# Nanobody variants against a DUF4926 domain-containing protein

The target was a DUF4926 domain-containing protein from Pseudomonadota.

Target sequence: MKLLDVVALLEPIPKQHLLRGQVGTVVEELDPGYVEVEFLVGDDYITLAVAADRLMPLHYTPNKSIRAA

Starting nanobody, numbered sequentially along the chain: QVQLQESGGGLVQPGGSLRLSCAASGFTLSYSTMYWVRQAPEKGLEWVSTIGRTGKITYYADSVKGRFTVSRDNAKNTLYLQMNSLKPEDAAQYYCAKAFFRYGRLEFAYRGQGTQVTVSS

Folding the sequences together gives this model.
Amino acid sequence: MKLLDVVALLEPIPKQHLLRGQVGTVVEELDPGYVEVEFLVGDDYITLAVAADRLMPLHYTPNKSIRAA
Amino acid sequence: QVQLQESGGGLVQPGGSLRLSCAASGFTLSYSTMYWVRQAPEKGLEWVSTIGRTGKITYYADSVKGRFTVSRDNAKNTLYLQMNSLKPEDAAQYYCAKAFFRYGRLEFAYRGQGTQVTVSS
């Protein structure tokens, strides 16, 4: 999981009003197993460190063979 | 090095007010969502408030809604917590913190010594 990857939460964080499936962006790689994720909420950003195994990387590019890098 | 310094605690009567401050050095607060947490004797850390990166989104624990107001001054690299209508249950050591999430749990990491809030009749 890398800087600027688009990810989704696998579990909700209700106290922060973040839903299961909430989409965010990795803005910093942290010590092993954690990334800082930025979620757009209204017109502000909620950021927190999230265990990488609680995130699903999103691959919305249709096919890797169409786009090299 | 990241340094966080909380201040503004003290002794107040029930119904009183305090304004807590958290000054950061070694990093820029304006790129972070920040959290207030508190710890009373024989209790774990309790989440109190969240403030978004720009200060436009604020969240509060149910126990403090309507009484506490979190704000930030990004030009001064400082976070604030205005506490009104204080109750004995608000007595605790207060910390500004960052949050991390794993296994269905929101957990907090603080770097400062905190500031003590005491509420007594």
């Amino acid at each position: 999981m890398k800087l600027l990857d688009v990810v989704a939460l696998l579990e909700p964080i209700p106290k922060q009003h973040l839903l299961r499936g909430q989409v965010g962006t990795v803005v910093e790689e942290l010590d092993p197993g954690y990334v800082e994720v930025e979620f757009l909420v209204g017109d502000d950003y909620i950021t927190l460190a999230v265990a990488a195994d609680r995130l699903m990387p999103l691959h919305y590019t249709p096919n890797k063979s169409i786009r090299a890098a | 090095q990241v340094q966080l310094q909380e201040s503004g605690g003290g002794l107040v009567q029930p119904g009183g007010s305090l304004r807590l401050s958290c000054a950061a050095s070694g990093f820029t607060l304006s790129y972070s969502t920040m959290y207030w947490v508190r710890q009373a004797p024989e209790k774990g850390l309790e989440w109190v408030s969240t403030i978004g990166r720009t200060g436009k989104i604020t969240y509060y624990a149910d126990s403090v809604k309507g009484r506490f107001t979190v704000s930030r001054d990004n030009a001064k690299n400082t976070l604030y917590l205005q506490m009104n209508s204080l109750k004995p249950e608000d007595a605790a050591q207060y910390y500004c913190a960052k949050a991390f999430f794993r296994y269905g749990r929101l957990e907090f990491a603080y770097r400062g010594q905190g500031t003590q809030v005491t509420v007594s009749s």

All structures and outcomes here were predicted by computer, and none was measured.

## The CDR loops and the target's strands

Trial 1, G55K+L106T, was predicted to diminish binding. In the starting nanobody, the backbone of G55 in CDR2 hydrogen-bonded to target D44, while L106 in CDR3 rested against target I13 and Q16. The variant could not be placed reliably on the target. Losing glycine's flexibility or leucine's hydrophobic bulk might have been responsible, but neither change was tested alone. The starting design remained the template, the best variant so far and the basis for the next trial.

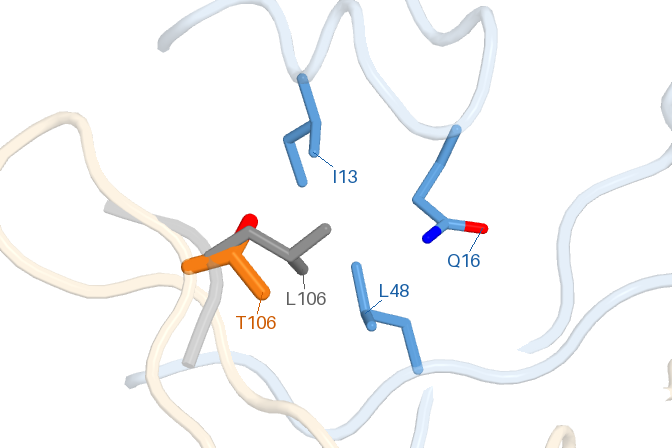
L106T beside target I13, Q16 and L48, with the old side chain gray, the new one orange and target residues blue. The close-ups each come from a single predicted structure, whose polar contacts are dashed; the description keeps to bonds found in a majority of the models.

Trial 2, K98R, was predicted to boost binding. The lysine at the base of CDR3 had only grazed target E36, whereas arginine formed a salt bridge with it. Both are positive, so the gain probably came from arginine's longer reach and its broad guanidinium group, which pairs well with a carboxylate. R98 entered the template.

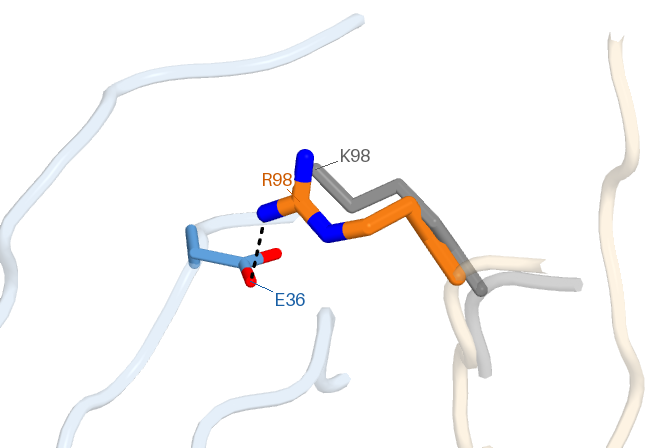
K98R next to target E36.

In trial 3, A99P diminished predicted binding. A99 in CDR3 had made a backbone-to-backbone hydrogen bond with A49, in a target strand, and no dependable complex emerged with proline. Proline lacks an amide hydrogen and restricts the main chain, either of which could have disturbed this pairing.

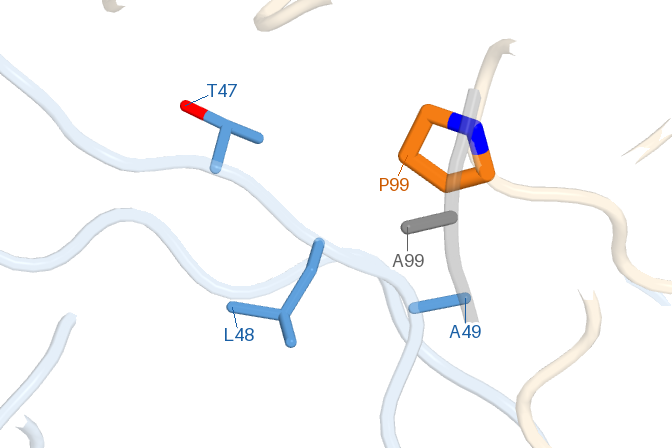
A99P alongside target T47, L48 and A49.

Trial 4 introduced S32Y, which was predicted to boost binding. The CDR1 serine had scarcely reached target T47. Tyrosine hydrogen-bonded to target E28 and lay against E36, suggesting that its ring spanned a gap and delivered a hydroxyl to the acidic patch. Y32 joined R98 in the template.

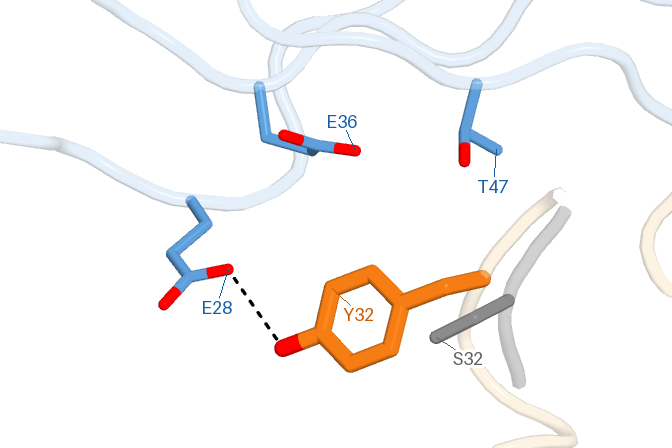
S32Y with target E28, E36 and T47.

T33Y+R102L, in trial 5, was predicted to diminish binding sharply. T33 in CDR1 had nestled against target I46 and T47, hydrogen-bonding to the backbone of Y45 and T47, while R102 in CDR3 had leaned on target Y34. The variant had no trustworthy bound arrangement. A tyrosine could plausibly have crowded the strand where threonine fitted closely, although a contribution from R102L could not be excluded.

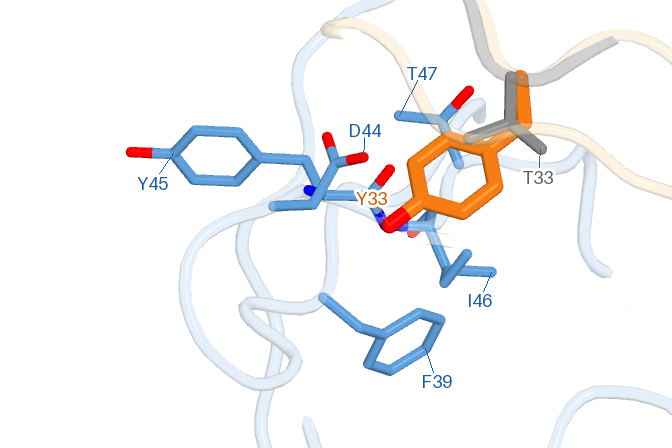
T33Y laid onto the earlier design's pose, near target Y45, I46 and T47.

Trial 6, Y31R+R102A, boosted predicted binding. The contacts did not really explain why: position 31 in CDR1 only brushed target T47 before and after, and A102 touched target Y34 as the arginine had. Elsewhere, binder A99 gained contact with target L48 and binder I57 lost contact with target V41. Neither change could be credited separately, and both entered the template.

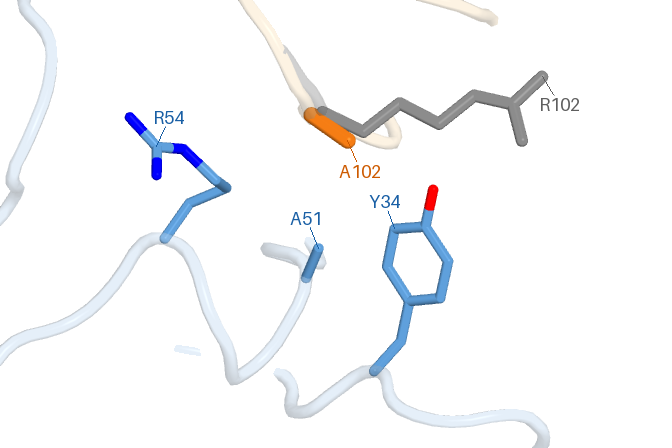
R102A near target Y34, A51 and R54.

## The target's Q16 loop and the acidic patch at E28 and E36

Trial 7 combined T50H+Y59Q and was predicted to diminish binding greatly. In CDR2, H50 preserved threonine's hydrogen bond and packing with target Q16. Binder Y59 had covered target Q16, H17 and I46, but glutamine retained only H17. Among other shifts, binder Y35 lost its hydrogen bond to the backbone of target T47. Removing the ring that linked the target's loop and strand was a plausible cause, though the bulkier histidine might also have mattered.

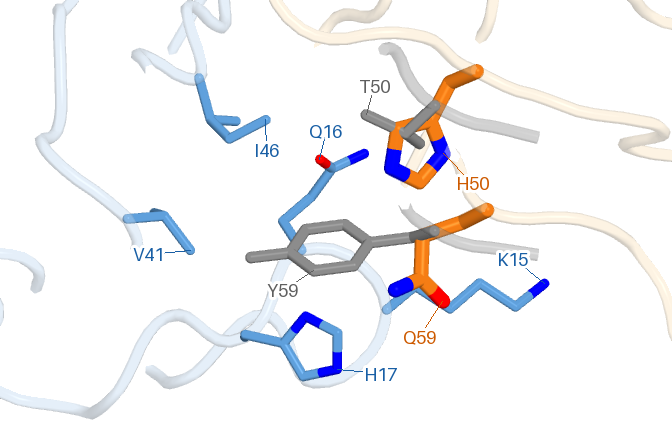
T50H+Y59Q facing target Q16, H17 and I46.

Predicted binding also diminished steeply in trial 8, with Y32D+Y59P. Aspartate gave up the tyrosine's contacts with target E28 and E36 and put a negative charge near that acidic pair. A salt bridge that binder R98 made to target E28 in the template disappeared too. P59 still met target Q16 and H17 but no longer reached I46. With both regions disturbed, the loss could not be assigned to either change.

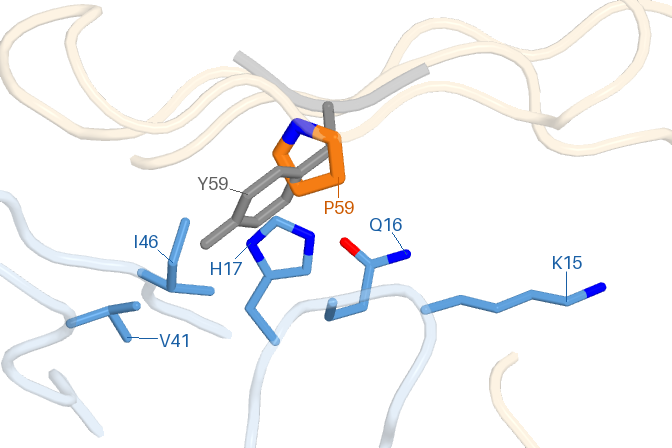
Y59P beside target Q16, H17 and I46.

A99W, trial 9, was predicted to diminish binding severely. Alanine had sat against target L48 while pairing with the backbone of A49. Tryptophan instead contacted target L30 and E36, the backbone bond to A49 passed to binder F100, and binder Y32 lost its hold on target E28 and E36. The large ring apparently pushed CDR3 out of register with the strand.

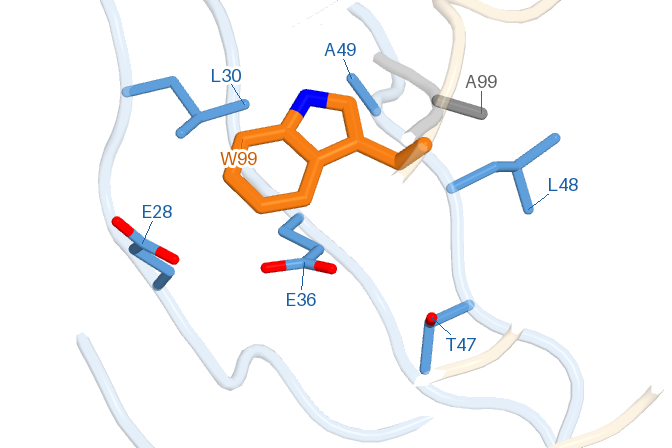
A99W among target L30, E36, L48 and A49, with the old binder laid onto the new pose.

In trial 10, Y32T was predicted to diminish binding. Threonine made a hydrogen bond to target T47, but the contacts with target E28 and E36 were gone. Like the original serine, it seemed too short to carry its hydroxyl to the glutamates. The template kept Y32.

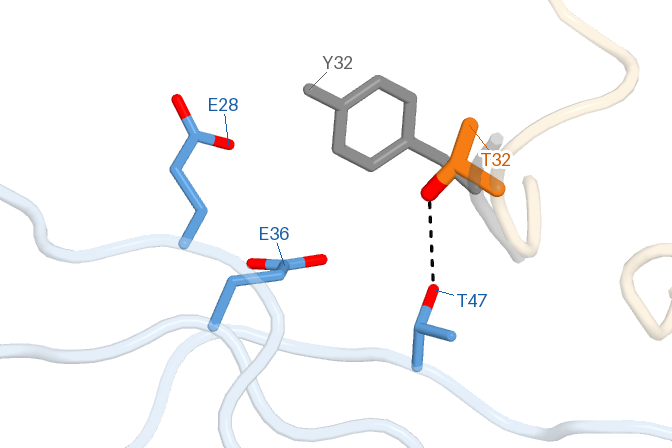
Y32T with target E28, E36 and T47.

## CDR2 side chains at target D44 and Q16

Trial 11, K56S, left predicted binding about the same. Lysine had lain against target D43 and D44, with its backbone hydrogen-bonded to D44. Serine kept the backbone bond and traded the packing for a side-chain hydrogen bond to D44. A positive charge thus appeared dispensable here despite the acidic neighbours. The template retained K56.

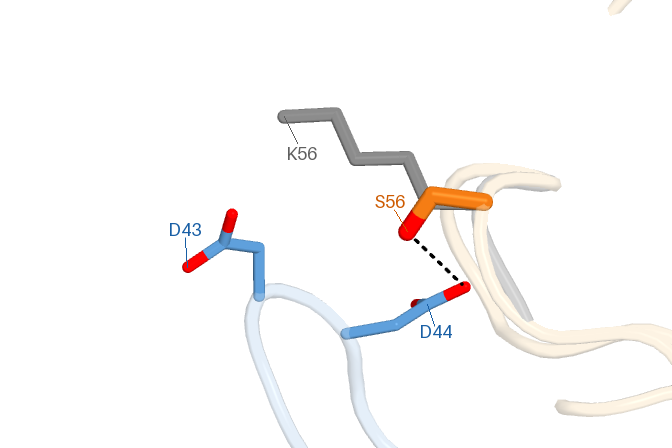
K56S next to target D43 and D44.

T50S, in trial 12, was predicted to make little difference to binding. Serine kept the hydrogen bond to target Q16 while losing the packing against it, which suggested that threonine's methyl group contributed little. The change was not carried forward.

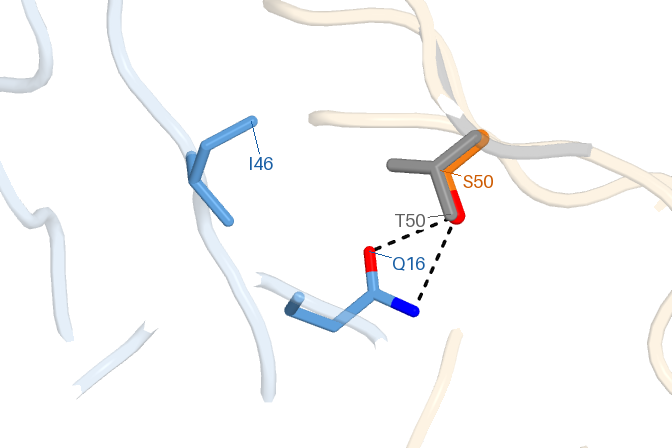
T50S near target Q16 and I46.

Trial 13, Y59A, was predicted to diminish binding strongly. Where tyrosine had spread across target Q16, H17 and I46, alanine made only glancing contact with K15 and H17. Binder I57 and T58 picked up contacts nearby, but the losses extended to the salt bridge between binder R98 and target E28. This single change isolated position 59, and together with the glutamine and proline variants it pointed to a need for a large ring there.

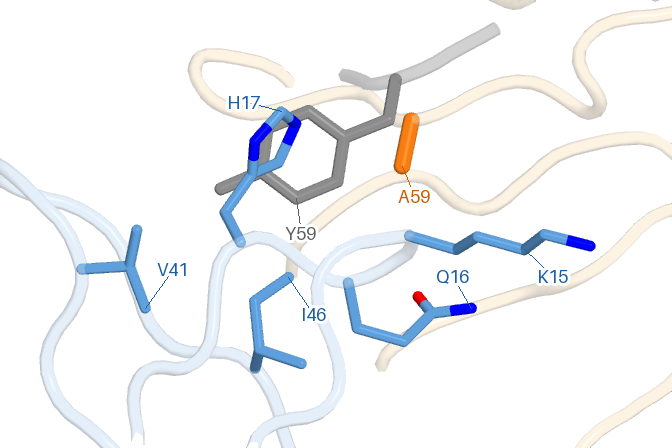
Y59A facing target K15, Q16, H17 and I46.

## Along the target strand from D44 to A49

With Y32T+T33V, trial 14 greatly diminished predicted binding. No reliable complex was obtained, so the new contacts were unknown. Y32T alone had cost less in the same template, which implicated T33V in the further drop. Valine resembles threonine in shape but lacks the hydroxyl that had bonded to the backbone of target Y45 and T47.

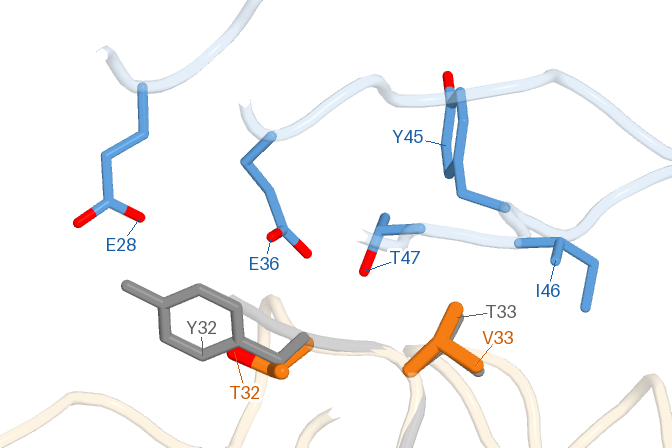
Y32T+T33V laid onto the earlier design's pose, with target E28, E36, Y45 and T47.

Trial 15, I57Y, was predicted to diminish binding by a wide margin. I57 in CDR2 had fitted against target D44 and I46, with its backbone hydrogen-bonded to D44. The tyrosine variant found no convincing position on the target, perhaps because the ring was too large to let CDR2 close around the aspartate.

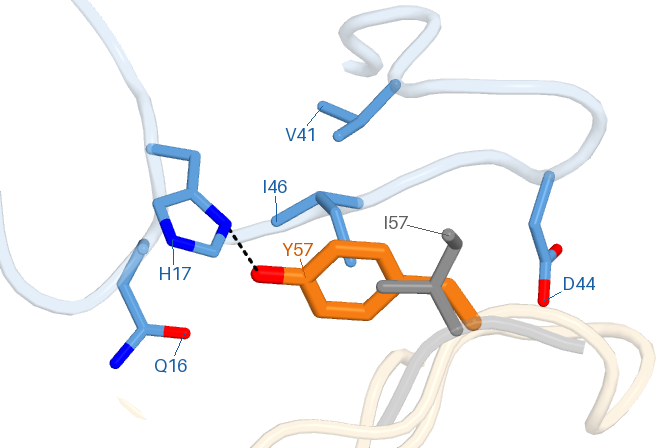
I57Y near target V41, D44 and I46.

In trial 16, K56P+F100W diminished predicted binding heavily. Proline, having no amide hydrogen, lost the backbone bond to target D44, and neighbouring binder I57 lost its own. In CDR3, F100 had rested on target Y34 and A49, whereas tryptophan lay against target K15 and Q16 and paired with the backbone of A49. Either disruption could have accounted for the result, and the template stayed as it was.

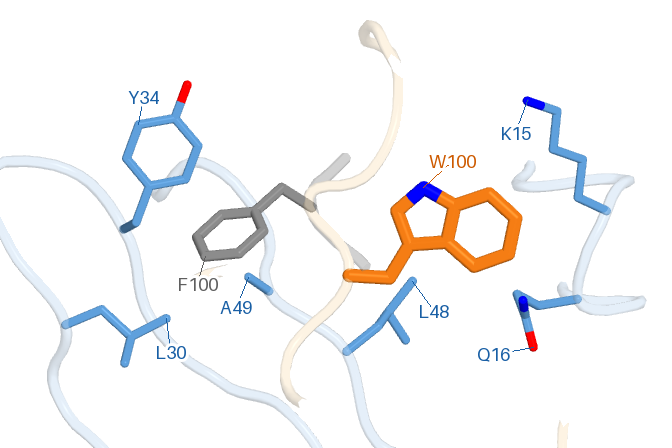
F100W with target K15, Q16, Y34 and A49.

## The whole interface

The best design was the template from trial 6, carrying Y31R+S32Y+K98R+R102A. It was predicted to bind far better than the start, although its modelled interface was only moderately certain.

Final sequence: QVQLQESGGGLVQPGGSLRLSCAASGFTLSRYTMYWVRQAPEKGLEWVSTIGRTGKITYYADSVKGRFTVSRDNAKNTLYLQMNSLKPEDAAQYYCARAFFAYGRLEFAYRGQGTQVTVSS

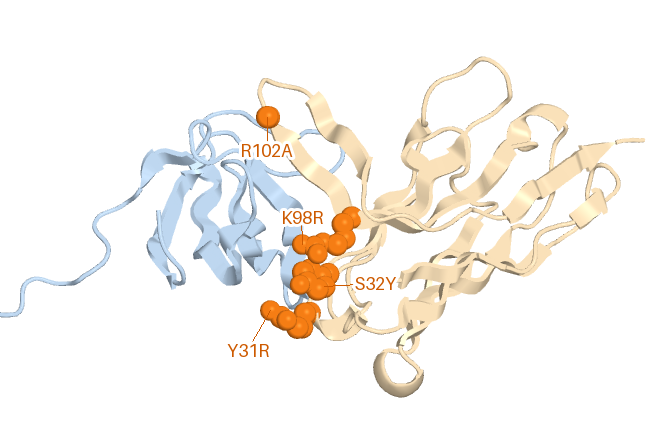
The final complex, with the target pale blue, the binder pale orange and side chains that differ from the start as orange spheres.

The predictions favored a binder that followed the target strand from D44 to A51 closely. That meant a small hydroxyl-bearing T33, a compact A99, and backbone pairing through R53, A99 and F101. The binder's backbone from 53 to 57 surrounded target D44, while R53 also formed a salt bridge with target E38. Beside the strand, the acidic target pair E28 and E36 favored long hydrogen-bond donors, binder Y32 and R98, and target Q16, H17 and I46 favored the broad ring of binder Y59.

Binder positions 50 and 56 tolerated serine, and 102 did not require a long side chain. The predictions disfavored shortening Y32 or Y59, placing a large ring at 57 or 99, and putting proline at 99. Less directly, the paired changes argued against replacing T33 or putting proline at 56, where hydrogen bonds held the binder to the strand.